The target is UPF0102 protein BN491_01312 from Eubacteriales, possibly a single domain of it, and the binder is a nanobody (VHH) of 114 residues.

Target sequence: MERLNIENGSKQQRIGARGERLARLYLRLHGYRILQRNYRVAHKEIDIIAKKGSTVAFVEVKTALDSKELPPMLRVGSAKRANMAYAAKYFAANYRQKAVYYRFDIIEVILSEHKIRHIENAFTI

Starting nanobody: DVQLQESGGGLVQAGGSLRLSCAASGSDFIGRGLGWWRQAPGKEREFVARIVSVFRTKLADSVKGRFTISIDSAENTLALQMNRLKPEDTAVYYCFAKNRGEYWGQGTQVTVSS

Modelled complex:
């Protein structure tokens, strides 16, 4: 059974969970294997870790009901980048596959417009 | 070398329902063109349903309104829900996926008796 909404969960939590589900499906349809979802190390989180070929992508998912609610795309703040980098380093140290490349991506999901935008290499550390 | 395995087929009375599932061997589903095809005795294999994109599916006209294709909430299986089954739905149903090549399951028999 798909993850059930908690009866007292916020609308924002439901919107975010739906966006993450759609982003994972998007990635699978584009040839990615999902390695982890909601990966946490020391309270630092990566929404999706996915692999295609020799590349492992650390993905931040941004979800909005429509495009006017989405801030101008593209900057993940320095604190968020640092948090993702910390978790990513831990993952990479424990990842025993012969992955050659790691990158940080953003997936934007706009629910009412049925749009998904995947920005590869959205930032570097 | 992905192998697809169908399950959920069987014998059912006309008007009944079945749910078919397709799993990839040892891993999550990866690929494009995820869908179902069927082949009745003496006929060519024909399209039934596919996942077009995150927001869209496509169904053959003969099954629209009766069949639904989805990816299971566990994200490991491709499902075909078949309602209001008719004798003409009798066929071997095949799971199909396209990645770097075309992959077909071995098929599961669906038999609808009148």
């Amino acid at each position: 059974m798909e993850r059930l909404n908690i009866e007292n969960g916020s609308k924002q939590q439901r919107i975010g969970a739906r966006g993450e589900r759609l982003a994972r499906l998007y990635l699978r349809l584009h040839g990615y294997r999902i390695l982890q979802r909601n990966y946490r190390v020391a309270h630092k989180e990566i929404d999706i870790i996915a692999k295609k070929g020799s590349t492992v992508a650390f993905v931040e998912v941004k979800t909005a009901l429509d495009s006017k609610e989405l801030p101008p795309m593209l900057r993940v703040g320095s604190a968020k980048r640092a948090n993702m980098a910390y978790a990513a380093k831990y993952f990479a140290a424990n990842y025993r596959q012969k992955a050659v490349y790691y990158r940080f991506d953003i997936i934007e999901v706009i629910l009412s417009e049925h749009k998904i935008r995947h920005i590869e290499n959205a930032f570097t550390i | 070398d992905v192998q697809l395995q169908e399950s959920g087929g069987g014998l059912v009375q006309a008007g009944g329902s079945l749910r078919l599932s397709c799993a990839a061997s040892g891993s999550d589903f990866i690929g494009r063109g995820l869908g179902w095809w069927r082949q009745a005795p003496g006929k060519e294999r024909e399209f039934v349903a596919r996942i077009v994109s995150v927001f869209r599916t496509k169904l053959a006209d003969s099954v629209k309104g009766r069949f639904t294709i989805s990816i299971d909430s566990a994200e490991n299986t491709l499902a075909l829900q078949m309602n209001r089954l008719k004798p003409e739905d009798t066929a071997v149903y095949y799971c199909f996926a396209k990645n770097r090549g075309e992959y077909w399951g071995q098929g599961t028999q669906v038999t609808v008796s009148s």

Numbering runs sequentially along each chain, with no antibody scheme. The site spans a helical face of the target (L22, L25, Y26, R28, L29), the following loop (G31, Y32) and nearby strands (R33, R37, H114, K115, I116). All structures and binding effects are computed, and none has been measured. Edits always refer to the binder, and each candidate is made from, and compared with, the best design so far.

Following I30->L + V54->L, the nanobody is predicted to bind far more weakly. In the starting design, I30 of CDR1 rests against target G31 and R33, and V54 of CDR2 sits among target L22, L25, Y26 and I116. Both edits keep the hydrophobic character, yet no reliable complex emerges, which suggests that shape also matters.

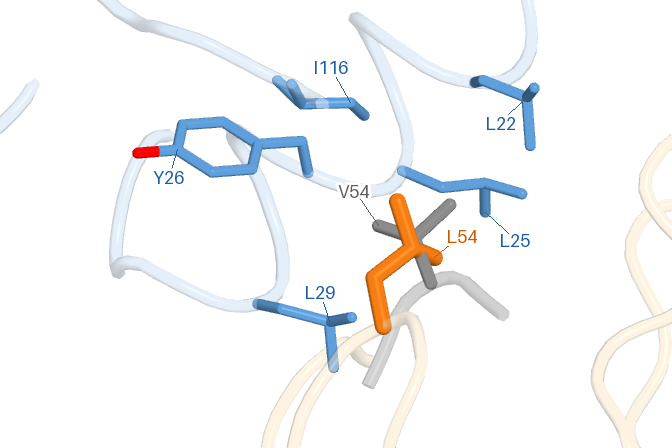
V54->L beside target L22, L25, Y26, L29 and I116, with the old side chain gray, the new one orange and target residues blue. Throughout, dashed lines are the polar contacts of just the one model drawn; the discussion ignores those that don't recur across predictions.

With I30->F + V54->I + N99->A, predicted binding falls steeply. N99 in CDR3 has no stable contact to lose, so the larger side chains at the two interface positions are the likelier cause, although the placement is too uncertain to tell.

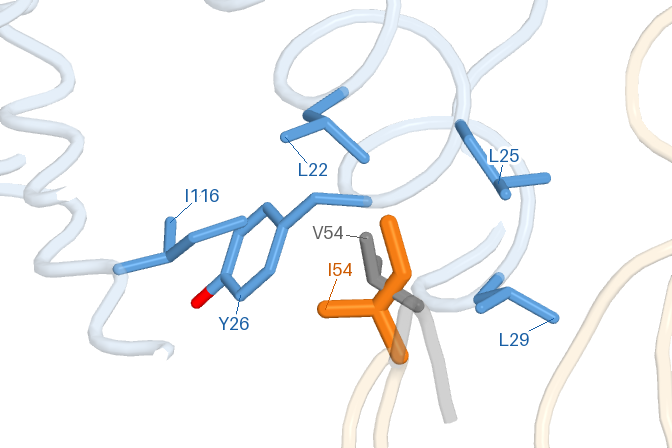
V54->I with target L22, L25, Y26 and I116.

Once I30->Y + R32->M + F55->R are in the sequence, expected affinity is much lower. R32 only grazes target L29, but F55 in CDR2 lies against target L22, H114 and I116. A charge may suit that largely nonpolar patch poorly, though no dependable model shows this.

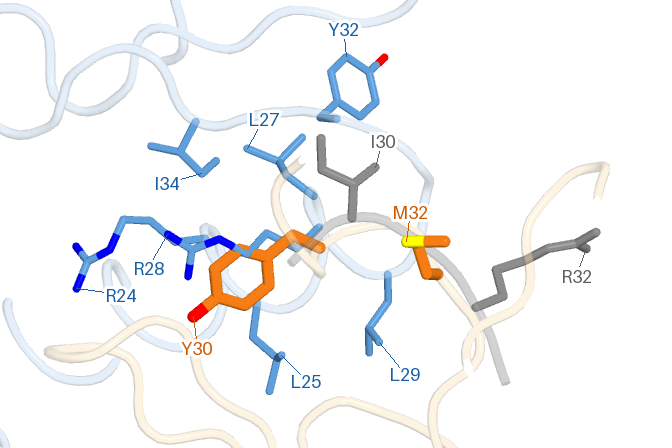
I30->Y + R32->M overlaid on the earlier pose, near target R28, L29 and Y32.

After I30->Y + V54->Y + F55->Y, modelled binding is far weaker, and the binder finds no convincing position. Tyrosine is much bulkier than V54 and could crowd the target helix, but its effect cannot be separated from the others.

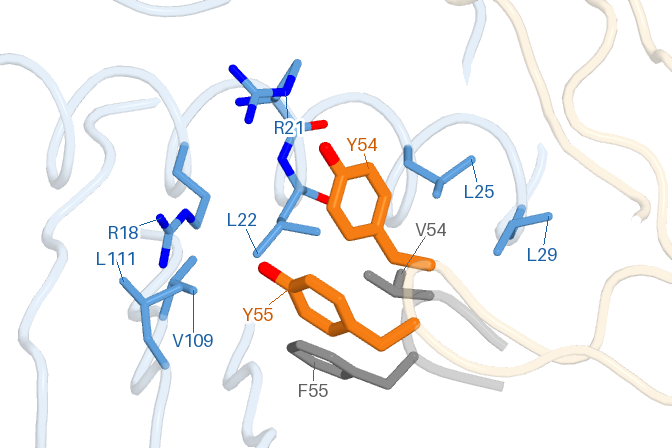
V54->Y + F55->Y overlaid on the earlier pose, near target L22, L25 and V109.

For G31->W + S53->L, computed binding drops sharply. Binder G31 forms a backbone-to-backbone hydrogen bond with target R28, while S53 just brushes target L29. The new complex is uncertain; an indole in place of glycine may obstruct the close approach of the backbones.

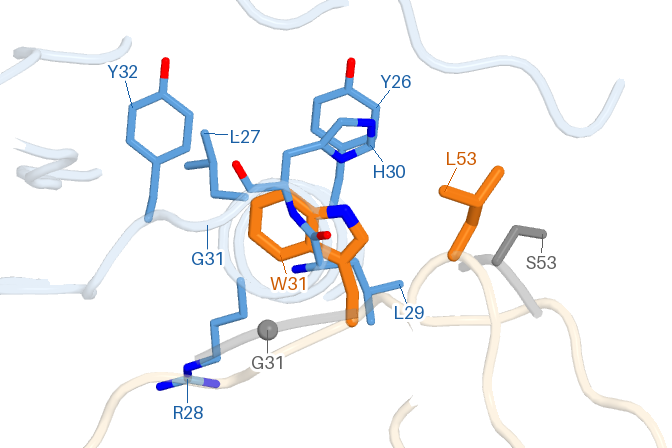
G31->W + S53->L overlaid on the earlier pose, near target Y26, R28 and L29.

With G31->Q + I51->L + F55->L in place, predicted affinity is much lower, with no reliable placement. The candidate again adds a side chain at the hydrogen-bonding glycine, reshapes the contact of I51 with target L29 and removes the ring facing target L22, H114 and I116. Any of these could be responsible.

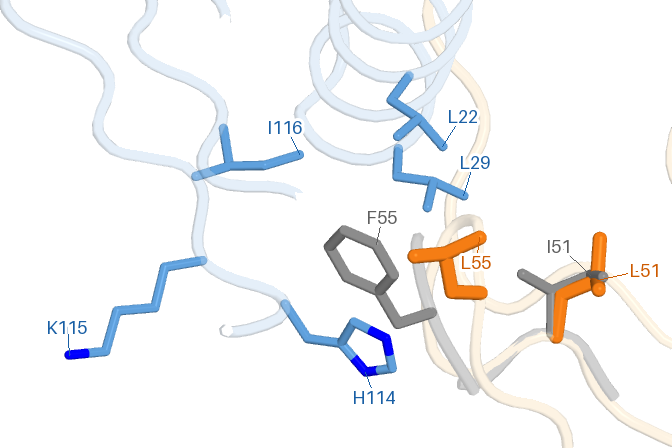
F55->L + I51->L overlaid on the earlier pose, near target L22, L29, H114 and I116.

Following S27->D + F55->Y, the binder is expected to bind far more weakly. S27 has no lasting contact, and tyrosine only adds a hydroxyl to F55. Burying that hydroxyl could be costly, but the complex is too poorly defined to confirm it.

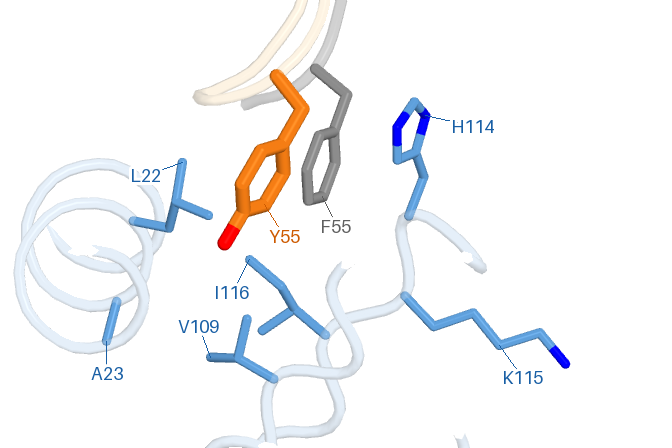
F55->Y overlaid on the earlier pose, near target L22, V109, H114 and I116.

With I30->F + L34->I + F55->W, predicted binding goes up. W55 keeps target L22, H114 and I116, reaches L111 and hydrogen-bonds to the H114 backbone, as suits a broad ring with an NH donor. The binder shifts: residue 30 moves from target G31 and R33 to R28, residue 34 loosens its contact with target L29, and binder G31 loses its hydrogen bond. Tryptophan is a plausible source of the gain, though it is not tested alone. All three edits are carried forward.

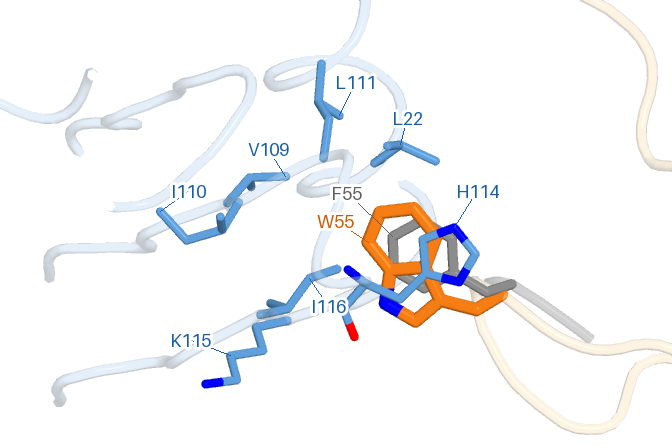
F55->W with target L22, L111, H114 and I116.

Once F30->L + R32->Y + G33->S are introduced, computed affinity is far lower. The ring lying against target R28 is removed, and two neighbors with little or no target contact change. No trustworthy complex results, so the contacts offer no explanation.

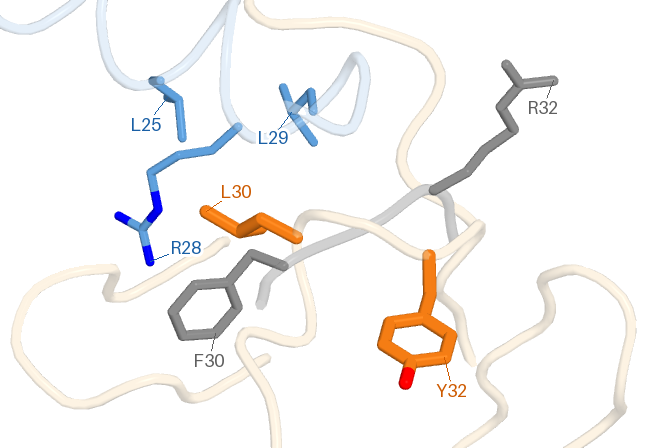
F30->L + R32->Y with target L25, R28 and L29.

After F30->L + G33->S + R100->D, the nanobody is predicted to bind about as strongly as before, and the edits are not kept. The binder shifts and L30 only skims target R28, while positions 33 and 100 still make no stable contact. Since F30->L and G33->S are tolerated here, R32->Y becomes the suspect in the previous candidate, unless R100->D compensates.

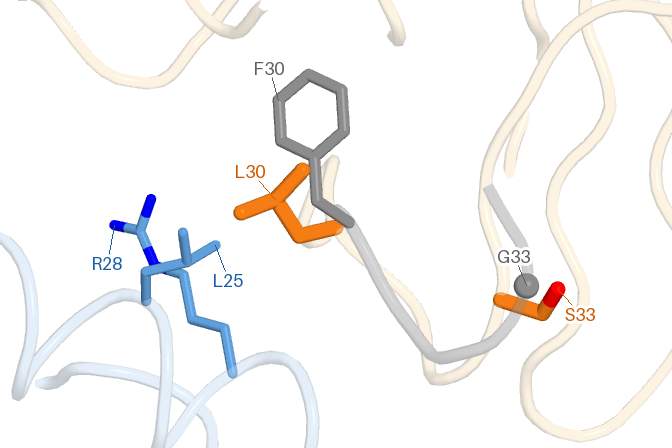
F30->L + G33->S near target L25 and R28, with the old binder overlaid on the new pose.

With D28->E + V54->P, modelled binding rises. D28 had come to rest against target R33, whereas the longer E28 forms a salt bridge with target R28. P54 keeps target L25, Y26 and I116 but leaves L22, and its rigid ring may steady CDR2. Binder F29 and G31 gain backbone hydrogen bonds to target R28, and F30 reaches target G31. This closer CDR1 fit appears to outweigh W55 losing its hydrogen bond and its contact with target L111. Both edits are retained.

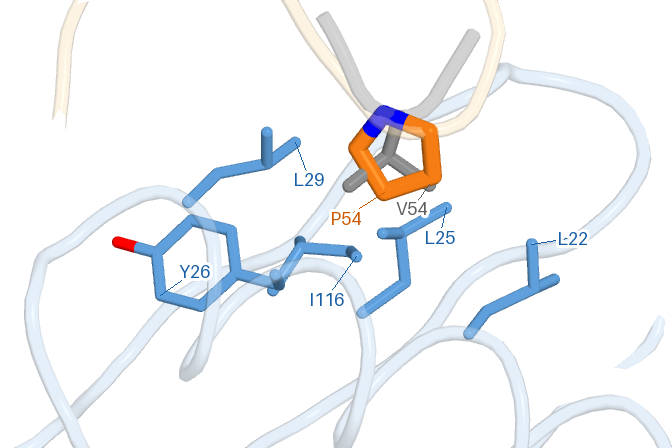
V54->P with target L22, L25, Y26 and I116.

Once F30->L + R32->Y are made in this new background, predicted affinity is lower. F30 covers target R28, G31 and Y32, whereas L30 keeps only a marginal contact with R28. Y32 of the binder meets target H30, but binder F29 loses its backbone hydrogen bond. The ring at position 30 may matter more now that CDR1 fits closely.

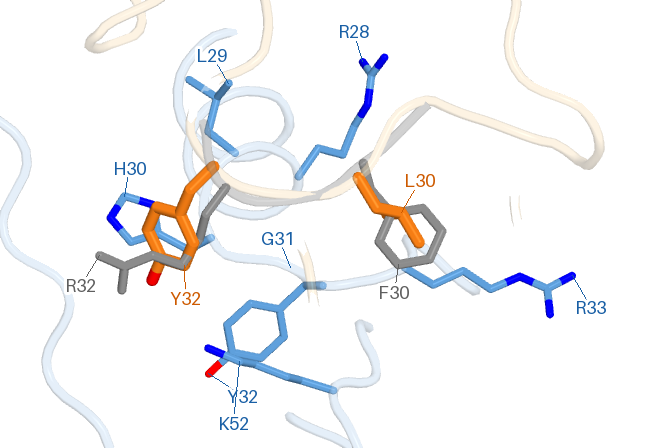
F30->L + R32->Y with target R28, H30, G31 and Y32.

Following F29->L + F30->Y + R32->K, the binder is expected to bind more strongly. Y30 keeps target R28, G31 and Y32 and extends to R33, a partly polar surface that suits a hydroxyl-bearing ring. Binder L29 preserves the backbone hydrogen bond to target R28, and K32 grazes target L29 as arginine did. The contacts point to Y30, although earlier candidates carrying it alongside other edits fared badly. All three edits join the best design so far.

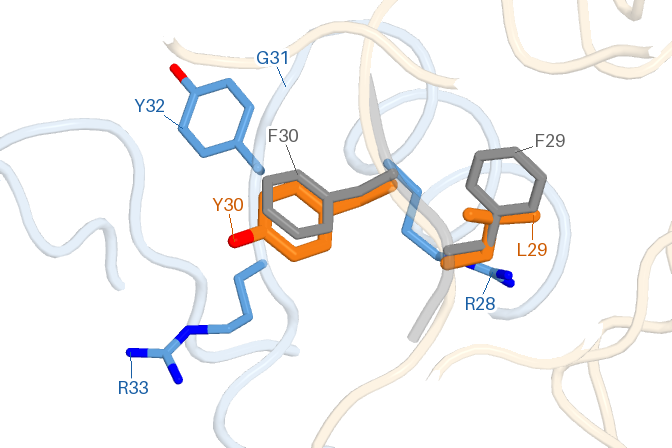
F30->Y + F29->L with target R28, G31, Y32 and R33.

For Y30->P + I34->V + P54->I, computed binding declines steeply, leaving no credible complex. The edits remove the ring spanning the target loop, shorten a side chain that now sits against target L29 and replace the proline beside target L25 and Y26. Their separate costs are unknown.

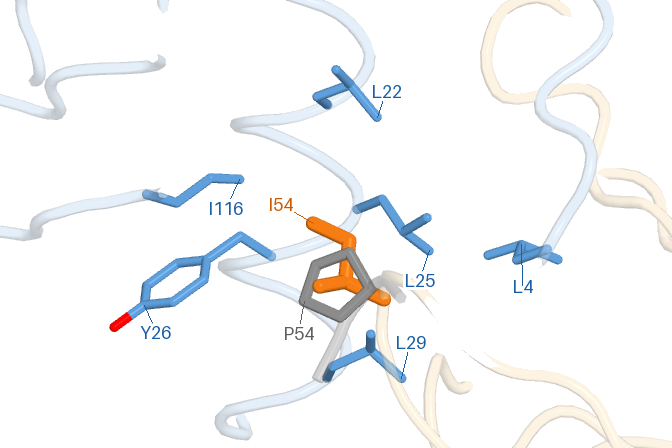
P54->I with target L22, L25, Y26 and L29.

With G31->L + I34->V in the sequence, expected affinity is much lower, and the placement is again unreliable. Leucine may crowd the backbone pairing with target R28, as tryptophan and glutamine may have done, while valine offers less surface to target L29.

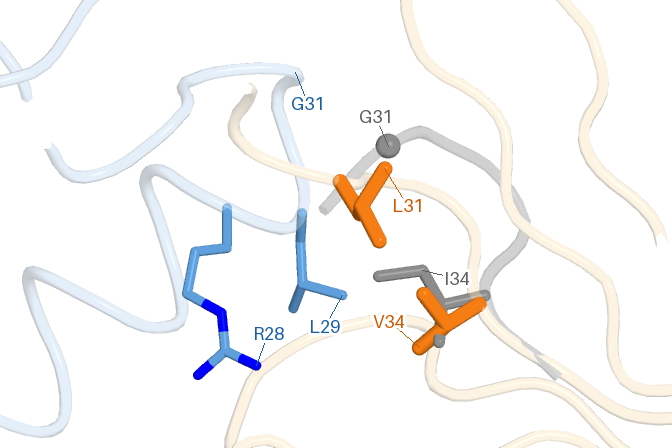
G31->L + I34->V overlaid on the earlier pose, near target R28, L29 and G31.

After E28->D + Y30->F + I51->S, the nanobody is predicted to bind far more weakly. The shorter D28 loses the salt bridges that E28 makes with target R28 and R37, F30 retains only R28, and the small, polar S51 hardly reaches target L29. Binder L29 and G31 both lose their backbone hydrogen bonds. Binder S53, P54 and W55 gain contacts with target Y26, L22 and L111, respectively, but these apparently cannot replace the CDR1 network.

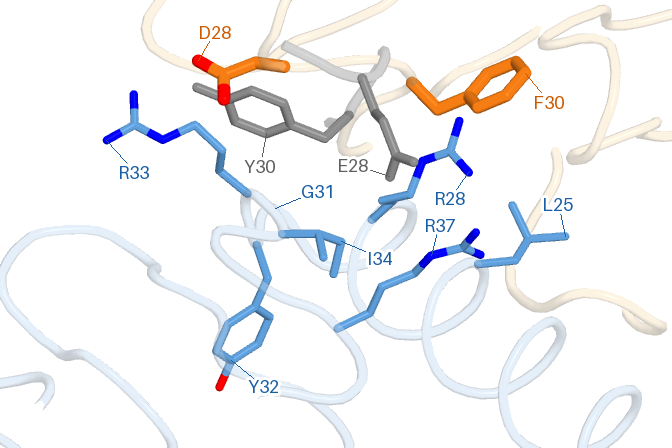
Y30->F + E28->D with target R28, G31, Y32, R33 and R37.

The best design overall carries D28->E + F29->L + I30->Y + R32->K + L34->I + V54->P + F55->W. It is predicted to bind far better than the starting nanobody, and its interface is modelled with confidence.

Final nanobody: DVQLQESGGGLVQAGGSLRLSCAASGSELYGKGIGWWRQAPGKEREFVARIVSPWRTKLADSVKGRFTISIDSAENTLALQMNRLKPEDTAVYYCFAKNRGEYWGQGTQVTVSS

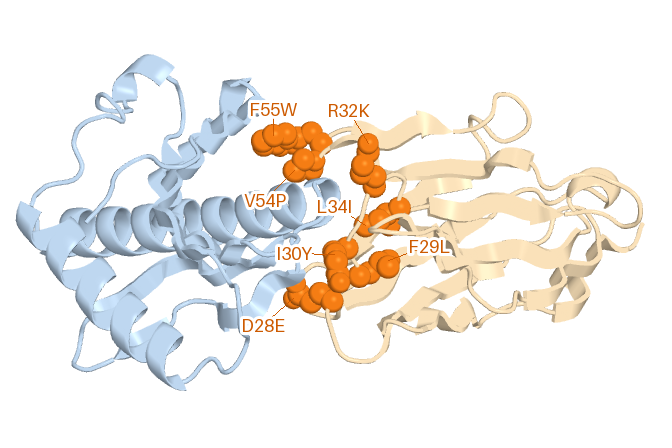
The final complex, with the target pale blue, the binder pale orange and side chains that differ from the start as orange spheres.

For this target, the predictions favor an interface carried by CDR1 and CDR2 and centered on target R28. In CDR1, they favor glutamate at position 28 to reach target R28 and R37, backbone hydrogen bonds to R28 from positions 29 and 31, and an aromatic residue at 30, preferably tyrosine, across target R28, G31, Y32 and R33. The nonpolar part of the site is best matched by isoleucines at 34 and 51 against target L29, a compact proline at 54 against target L25 and Y26, and tryptophan at 55 against target L22, H114, K115 and I116.

The predictions argue against any side chain at binder position 31, tyrosine at 32, valine at 34, residues larger than valine at 54, and arginine, leucine or tyrosine at 55. Because every candidate combines edits, these preferences are inferences from combinations and may depend on the surrounding sequence.